# A nanobody against an SCP2 domain

A methionine, with its long, flexible, oily side chain, sits on a helix among the nonpolar and charged residues of this site. The target is an SCP2 domain-containing protein from Chloroflexota, and the binder is a nanobody.

Target sequence: MSIPFATPEWVAAFKDAINASAAYREAAKTWEGDFWFIVEPEAGQPDRERKLMYLDLWHGECREAFLAQDESERNPEFRIWAPAKNWRRVINREIDPIKALMTNQLRLKGNFAKIMRSVRAAQELVLCAASVPTQFD

Starting nanobody: QVKLQESGGGLVQPGESLTLSCAVSVRLSSNTVSGWYRQAPGKQREMVASILLSVGTVYLDSVKGRFTVSRDNTKNTVKLQMNSLKPEDTAIYYCNAFTLSWGRTGDYWGQGTQVTVSS

Backbone model:
Amino acid sequence: MSIPFATPEWVAAFKDAINASAAYREAAKTWEGDFWFIVEPEAGQPDRERKLMYLDLWHGECREAFLAQDESERNPEFRIWAPAKNWRRVINREIDPIKALMTNQLRLKGNFAKIMRSVRAAQELVLCAASVPTQFD
Amino acid sequence: QVKLQESGGGLVQPGESLTLSCAVSVRLSSNTVSGWYRQAPGKQREMVASILLSVGTVYLDSVKGRFTVSRDNTKNTVKLQMNSLKPEDTAIYYCNAFTLSWGRTGDYWGQGTQVTVSS
């Protein structure tokens, strides 16, 4: 059974996948930093609301994850945003997450050099997302 | 084995420009991230600019709009155009390249070239 992307249920499943991944735990064992992962409305639907997924990633674990109502609820170190179609391409492993960031398929606010030192962790995080049975659209 | 050789450093006045060049011994692949890092005395090495192919670029916030990284695959070079230089840009600048595969592989560094902007 698939879970609609960027819903509270999806974010909860993603958190569980991260915390069950030995590969992510090893790759991200020194990582300290929290994120907004933001799904923007498609260009033809500008009045639809953004989806604000908060994740607190710390030493190979996800300590907190939820779908927020408003950006004021947290002030994370990193913000990554893109339309749903770009997130789908990354999660379906059609484009590497670092390449997506460097080519603006995923937009970033935050210290990209810190992410560049943790390439394997970013790739393992995408594998965790890919392991969630996901309904896009 | 990939080898990196920097050139173009020197002493300049504030507001002036420099172009750093990095000669690469072998052709870099389409999965190669290359670019420039710098290290000022008493500070940690920081990324200044990185490029994937000819179009994907990332910059340190404090150099955006002043520095431009580029890659010339015909000459196997990576260049950093540094405009509007400031004393805080004083550092040793290092060329770096790595392959973006499963993690970072083939992580290569040059010996560095000094850039000094007089105060």
């Amino acid at each position: 059974m698939s879970i609609p992307f960027a819903t509270p249920e999806w974010v909860a499943a993603f958190k569980d996948a991260i915390n069950a991944s030995a590969a992510y735990r090893e790759a991200a064992k020194t990582w300290e930093g929290d994120f907004w992962f933001i799904v923007e409305p498609e260009a033809g639907q500008p009045d639809r609301e953004r989806k604000l997924m908060y994740l607190d990633l710390w030493h190979g674990e996800c300590r907190e994850a939820f779908l927020a109502q408003d950006e004021s609820e947290r002030n994370p170190e990193f913000r990554i945003w893109a339309p749903a179609k770009n997130w789908r391409r990354v999660i379906n492993r059609e484009i590497d997450p670092i390449k997506a960031l460097m080519t603006n398929q995923l937009r970033l606010k935050g210290n990209f050099a810190k992410i560049m030192r943790s390439v394997r962790a970013a790739q393992e995080l995408v594998l965790c997302a890919a392991s969630v049975p996901t309904q896009f659209d | 084995q990939v080898k990196l050789q920097e050139s173009g450093g020197g002493l300049v006045q504030p507001g002036e420009s420099l172009t750093l060049s990095c000669a690469v011994s072998v052709r870099l692949s389409s999965n190669t991230v290359s670019g420039w890092y710098r290290q000022a005395p008493g500070k940690q090495r920081e990324m200044v600019a990185s490029i994937l192919l000819s179009v994907g670029t990332v910059y340190l916030d404090s150099v955006k709009g002043r520095f431009t990284v580029s890659r010339d695959n015909t000459k196997n070079t990576v260049k950093l155009q540094m405009n509007s230089l400031k004393p805080e840009d004083t550092a040793i600048y290092y060329c770096n390249a790595f392959t973006l595969s499963w993690g970072r592989t083939g992580d290569y560094w040059g010996q560095g070239t000094q850039v000094t902007v007089s105060s």

Every structure and outcome here is a computed prediction about the interface, not a measurement. Numbering runs sequentially along each chain, without an antibody scheme. All mutations are in the binder, and each design is built on and compared with the baseline, the best design so far.

## The CDR2 and CDR3 loops

What happens with T to S at position 57 and W to Y at position 102?

Result: The predicted effect is strongly negative, and no reliable pose emerges. Binder T57 has no steady contact, whereas W102 rests against target Q123 and L127. Shrinking that ring is the likelier cause, though the mutations are not separated.

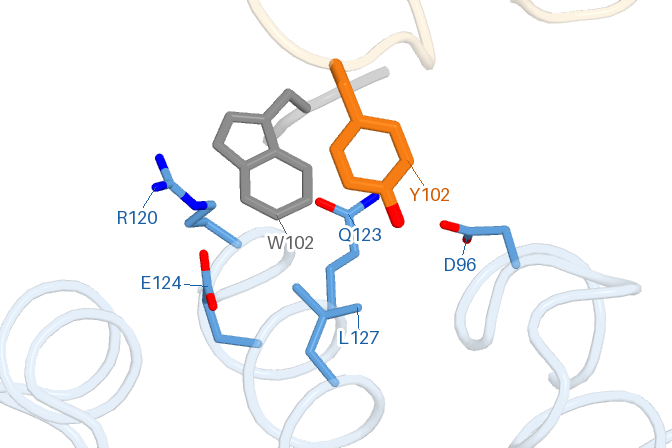
W to Y at position 102, overlaid on the earlier pose near target Q123 and L127, with the old side chain gray, the new orange and the target blue. The close-ups each come from a single predicted structure, whose polar contacts are dashed; the discussion ignores those that don't recur across predictions.

How about L to S at position 52 with S to T at position 101?

Result: A large negative effect is predicted, again without a dependable pose. Binder L52 lies against target K99 and M102, while S101 only grazes target Q123. Serine probably cannot replace leucine's nonpolar surface.

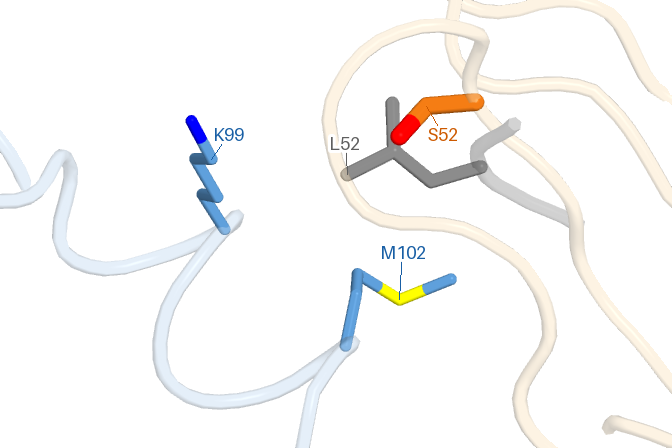
L to S at position 52, beside target K99 and M102.

What does I to Y at position 51 do?

Result: The prediction is sharply negative. Both side chains merely brush target M102, and binder V55 gains packing on target T103. These contacts do not explain the drop.

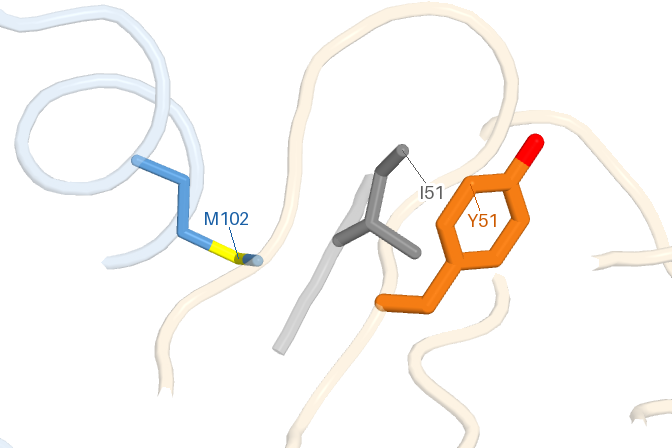
I to Y at position 51, near target M102.

Suppose we combine F to W at position 98 with W to D at position 102?

Result: The predicted effect is heavily negative, leaving no trustworthy pose. In the baseline, binder F98 meets target M116, and W102 meets target Q123 and L127. Either extra bulk at 98 or a small acid replacing the ring at 102 could be responsible.

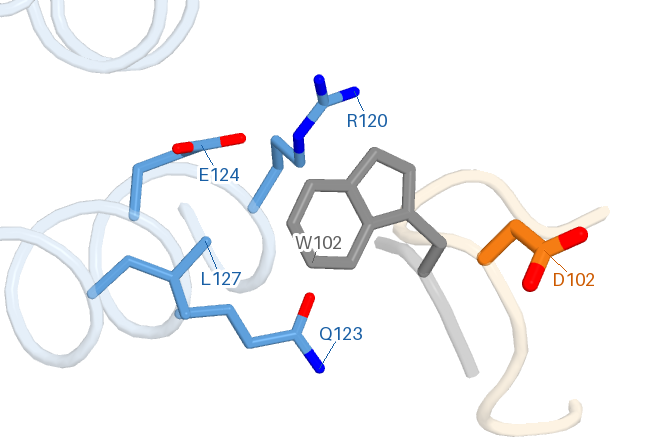
W to D at position 102, overlaid on the earlier pose near target R120, Q123, E124 and L127.

What follows from G to D at position 103 and T to N at position 105?

Result: The predicted effect is strongly positive, and this becomes the baseline. Neither old residue has a steady contact. Now binder N105 hydrogen-bonds to target Q123, a natural pairing of amides, and D103 grazes target R120. Backbone hydrogen bonds also appear from binder S30 to target K99 and binder W102 to target R120, while binder F98 leaves target M116. The loop may be seating better, but neither mutation can claim sole credit.

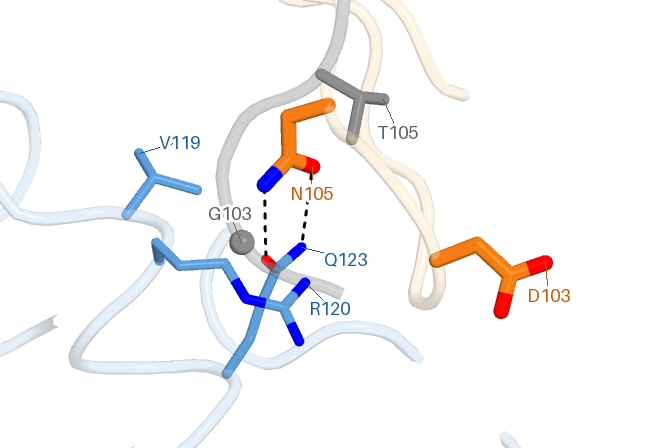
G to D at position 103 and T to N at position 105, near target V119, R120 and Q123, with the old binder overlaid on the new pose.

## Around target K99 and M102

What about L to N at position 52 alone?

Result: The model gives a large negative effect and no credible pose. Asparagine is close to leucine in size but polar, which suggests that target M102 and the hydrocarbon stem of target K99 need an oily partner.

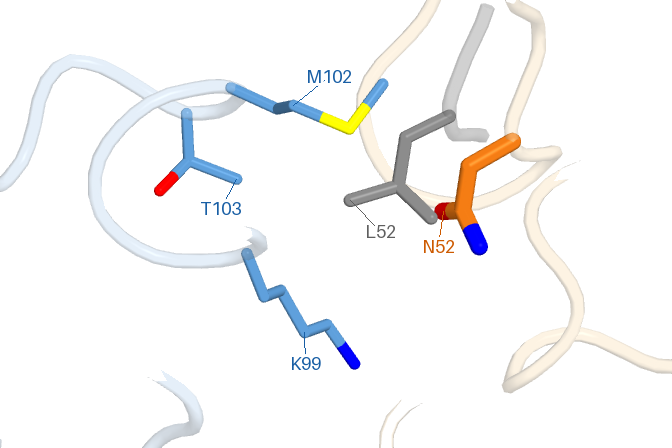
L to N at position 52, beside target K99, M102 and T103.

How do N to D at position 31 and F to L at position 98 fare?

Result: The predicted effect is positive, and both mutations join the baseline. Binder N31's hydrogen bond to target K99 becomes a salt bridge from D31. At binder position 98, leucine packs on target V119 as phenylalanine does in the preceding baseline. The charge pair is a plausible explanation, though it is not tested alone.

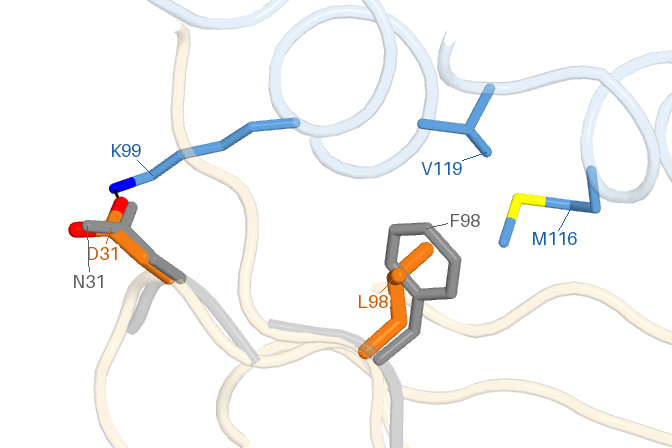
N to D at position 31 and F to L at position 98, with target K99, M116 and V119.

What comes of G to H at position 56 and S to T at position 101?

Result: The prediction is essentially neutral, so the baseline stands. Binder H56 packs on target M102 and T103, where glycine only skims M102. Binder T101 turns a light touch on target Q123 into a backbone hydrogen bond, and binder L100 reaches target V119. Added contacts need not improve a design.

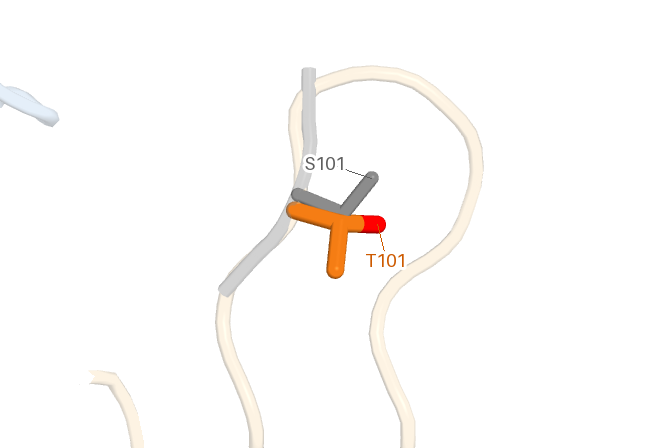
S to T at position 101, with no target residue close enough to draw.

## The CDR3 contact with target Q123 and the CDR2 strand

What if we make S to L at position 50 and N to D at position 105?

Result: A steep negative effect is predicted. Binder S50 just brushes target M102; L50 instead packs on target M116, which binder M47 loses. Binder V55 gains target T103. Meanwhile, D105 gives up asparagine's hydrogen bond to target Q123 and only grazes target R120. Crowding, the lost bond or both may be at work.

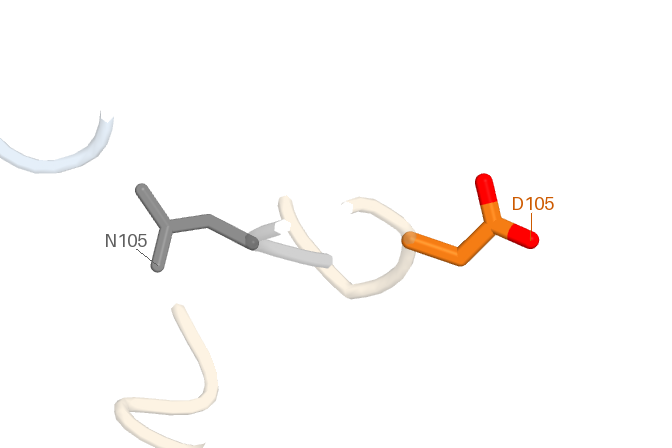
N to D at position 105, with the old binder overlaid on the new pose and no target residue close enough to draw.

Does T to I at position 57 matter?

Result: The predicted effect is about neutral. Neither residue steadily touches the target, so this position seems tolerant.

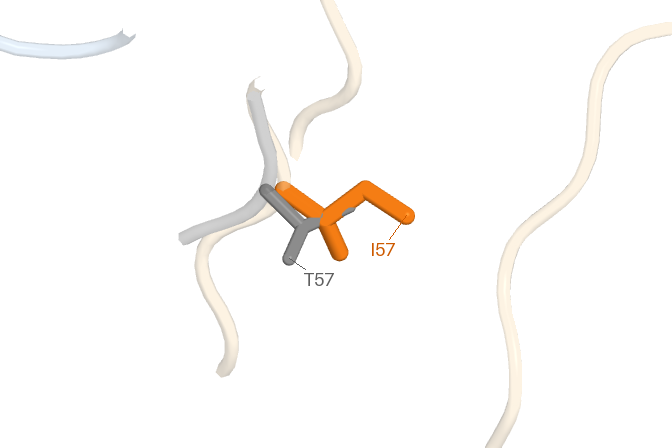
T to I at position 57, with no target residue close enough to draw.

What happens when W to L at position 102 accompanies N to D at position 105?

Result: The predicted effect is deeply negative. In this baseline, binder W102 spreads across target R93, D96, P97, Q123, V126 and L127, with a backbone hydrogen bond to target R120. Leucine keeps only Q123, apparently too small to span the patch. Binder D105 again loses the bond to target Q123, and a new backbone bond there from binder L100 does not compensate.

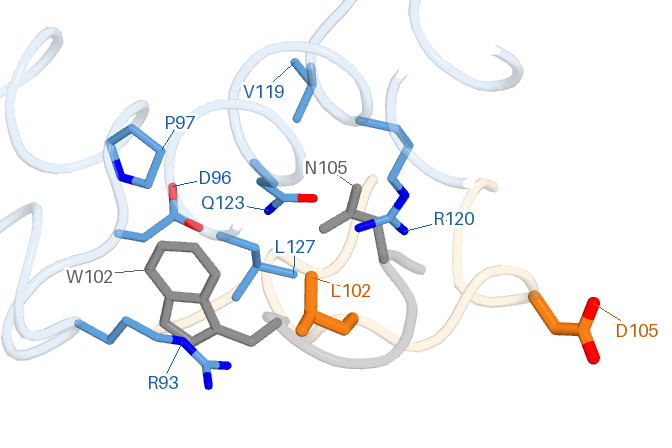
W to L at position 102 and N to D at position 105, with target residues including R93, P97, Q123 and L127.

## The CDR2 turn and CDR1

How does V to R at position 55 play out?

Result: The effect is predicted to be negative. Valine has no steady contact, whereas binder R55 hydrogen-bonds to target N104 and the backbone of target L101 and M102, and packs on target M102, N104 and F112. But it approaches the like charge of target R107, and the pose shifts. Binder Y37 gains target R117 and binder L52 gains target M116, while binder M47, L52 and V58 lose target M116, K99 and F112, respectively. Repulsion and displaced packing may outweigh the gains.

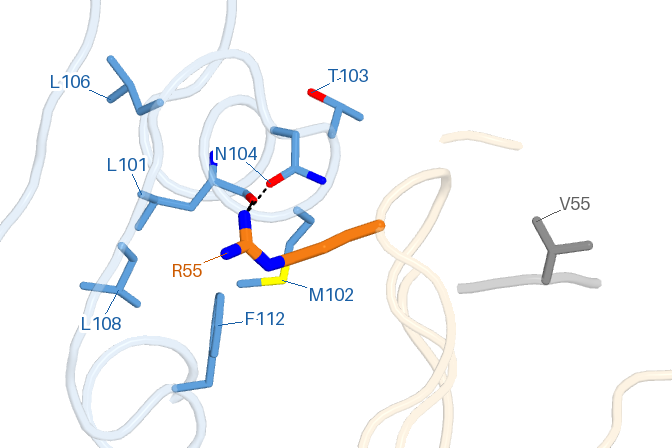
V to R at position 55, near target M102, N104 and F112, with the old binder overlaid on the new pose.

And G to S at position 56 with D to N at position 103?

Result: Little change is predicted. Binder S56 skims target M102, as glycine does, and also T103. Binder N103 only grazes target R120, losing the backbone hydrogen bond D103 makes in this baseline. The acid seems dispensable.

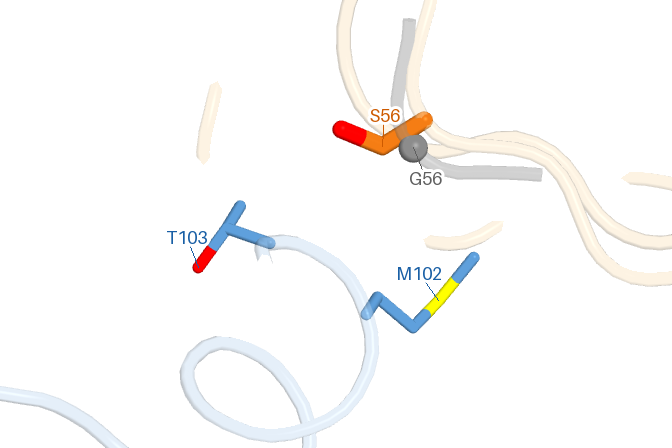
G to S at position 56, beside target M102 and T103.

What do S to R at position 30 and D to A at position 103 bring?

Result: The predicted effect is roughly neutral. Binder R30 trades serine's backbone bond to target K99 for a nearby like charge, while binder A103 keeps the backbone bond to target R120. Binder S101 gains a backbone bond to target Q123, and binder M47 loses target M116. Gains and losses may cancel.

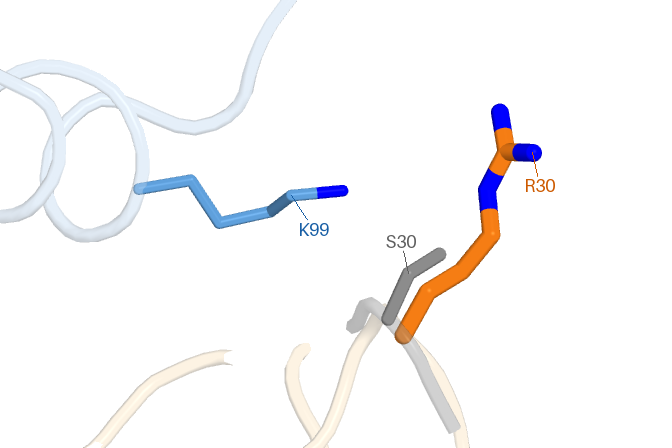
S to R at position 30, near target K99.

Where do S to G at position 30 and L to T at position 52 lead?

Result: The predicted effect is negative, and large. Binder G30 loses the bond to target K99. Binder T52 keeps target M102 but no longer reaches K99, and binder M47 loses target M116. The shorter, more polar residue at 52 is the likelier cause, consistent with serine and asparagine there.

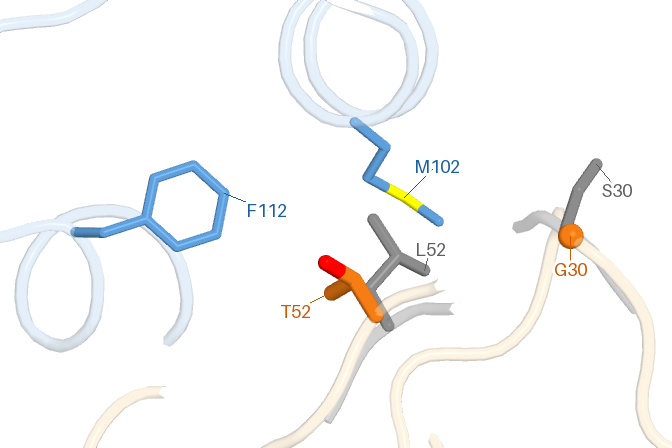
S to G at position 30 and L to T at position 52, with target M102 and F112 and the old binder overlaid on the new pose.

What does V to Y at position 58 do?

Result: A positive effect is predicted, and the mutation enters the baseline. Binder V58 packs on target M102 and F112; Y58 packs on F112 and A113. The broad aromatic ring plausibly covers this nonpolar patch better.

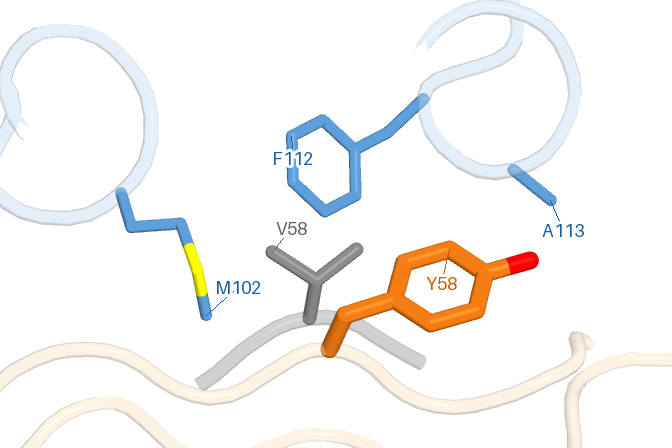
V to Y at position 58, beside target M102, F112 and A113.

## The whole interface

The best design carries D31, Y58, L98, D103 and N105. It is predicted to be far better than the start, with a confidently modelled interface.

Final nanobody: QVKLQESGGGLVQPGESLTLSCAVSVRLSSDTVSGWYRQAPGKQREMVASILLSVGTYYLDSVKGRFTVSRDNTKNTVKLQMNSLKPEDTAIYYCNALTLSWDRNGDYWGQGTQVTVSS

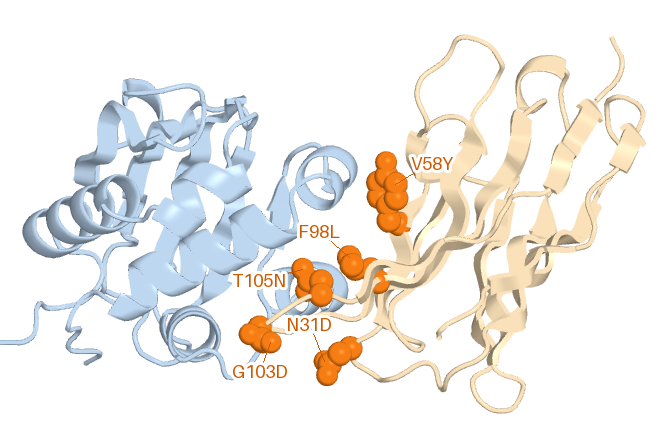
The final complex, with the target pale blue, the binder pale orange and the mutated side chains as orange spheres.

The predictions favor a nonpolar core with polar partners at its edges. They support leucine at binder position 52 against target K99 and M102, and tyrosine at 58 against target F112 and A113. Tryptophan at 102 spans the patch from target R93 to L127, and every design replacing it fares far worse, though each carries another mutation. Binder V33, M47, L98 and L100 complete the modelled packing.

At the edges, the favored binder has an acid at 31 for target K99 and an amide at 105 for target Q123, both introduced in paired mutations. Binder positions 56, 57, 101 and 103 appear more forgiving. The predictions argue against polar residues at 52, smaller ones at 102, tyrosine at 51 and arginine at 55, and, less certainly, against leucine at 50 and aspartate at 105.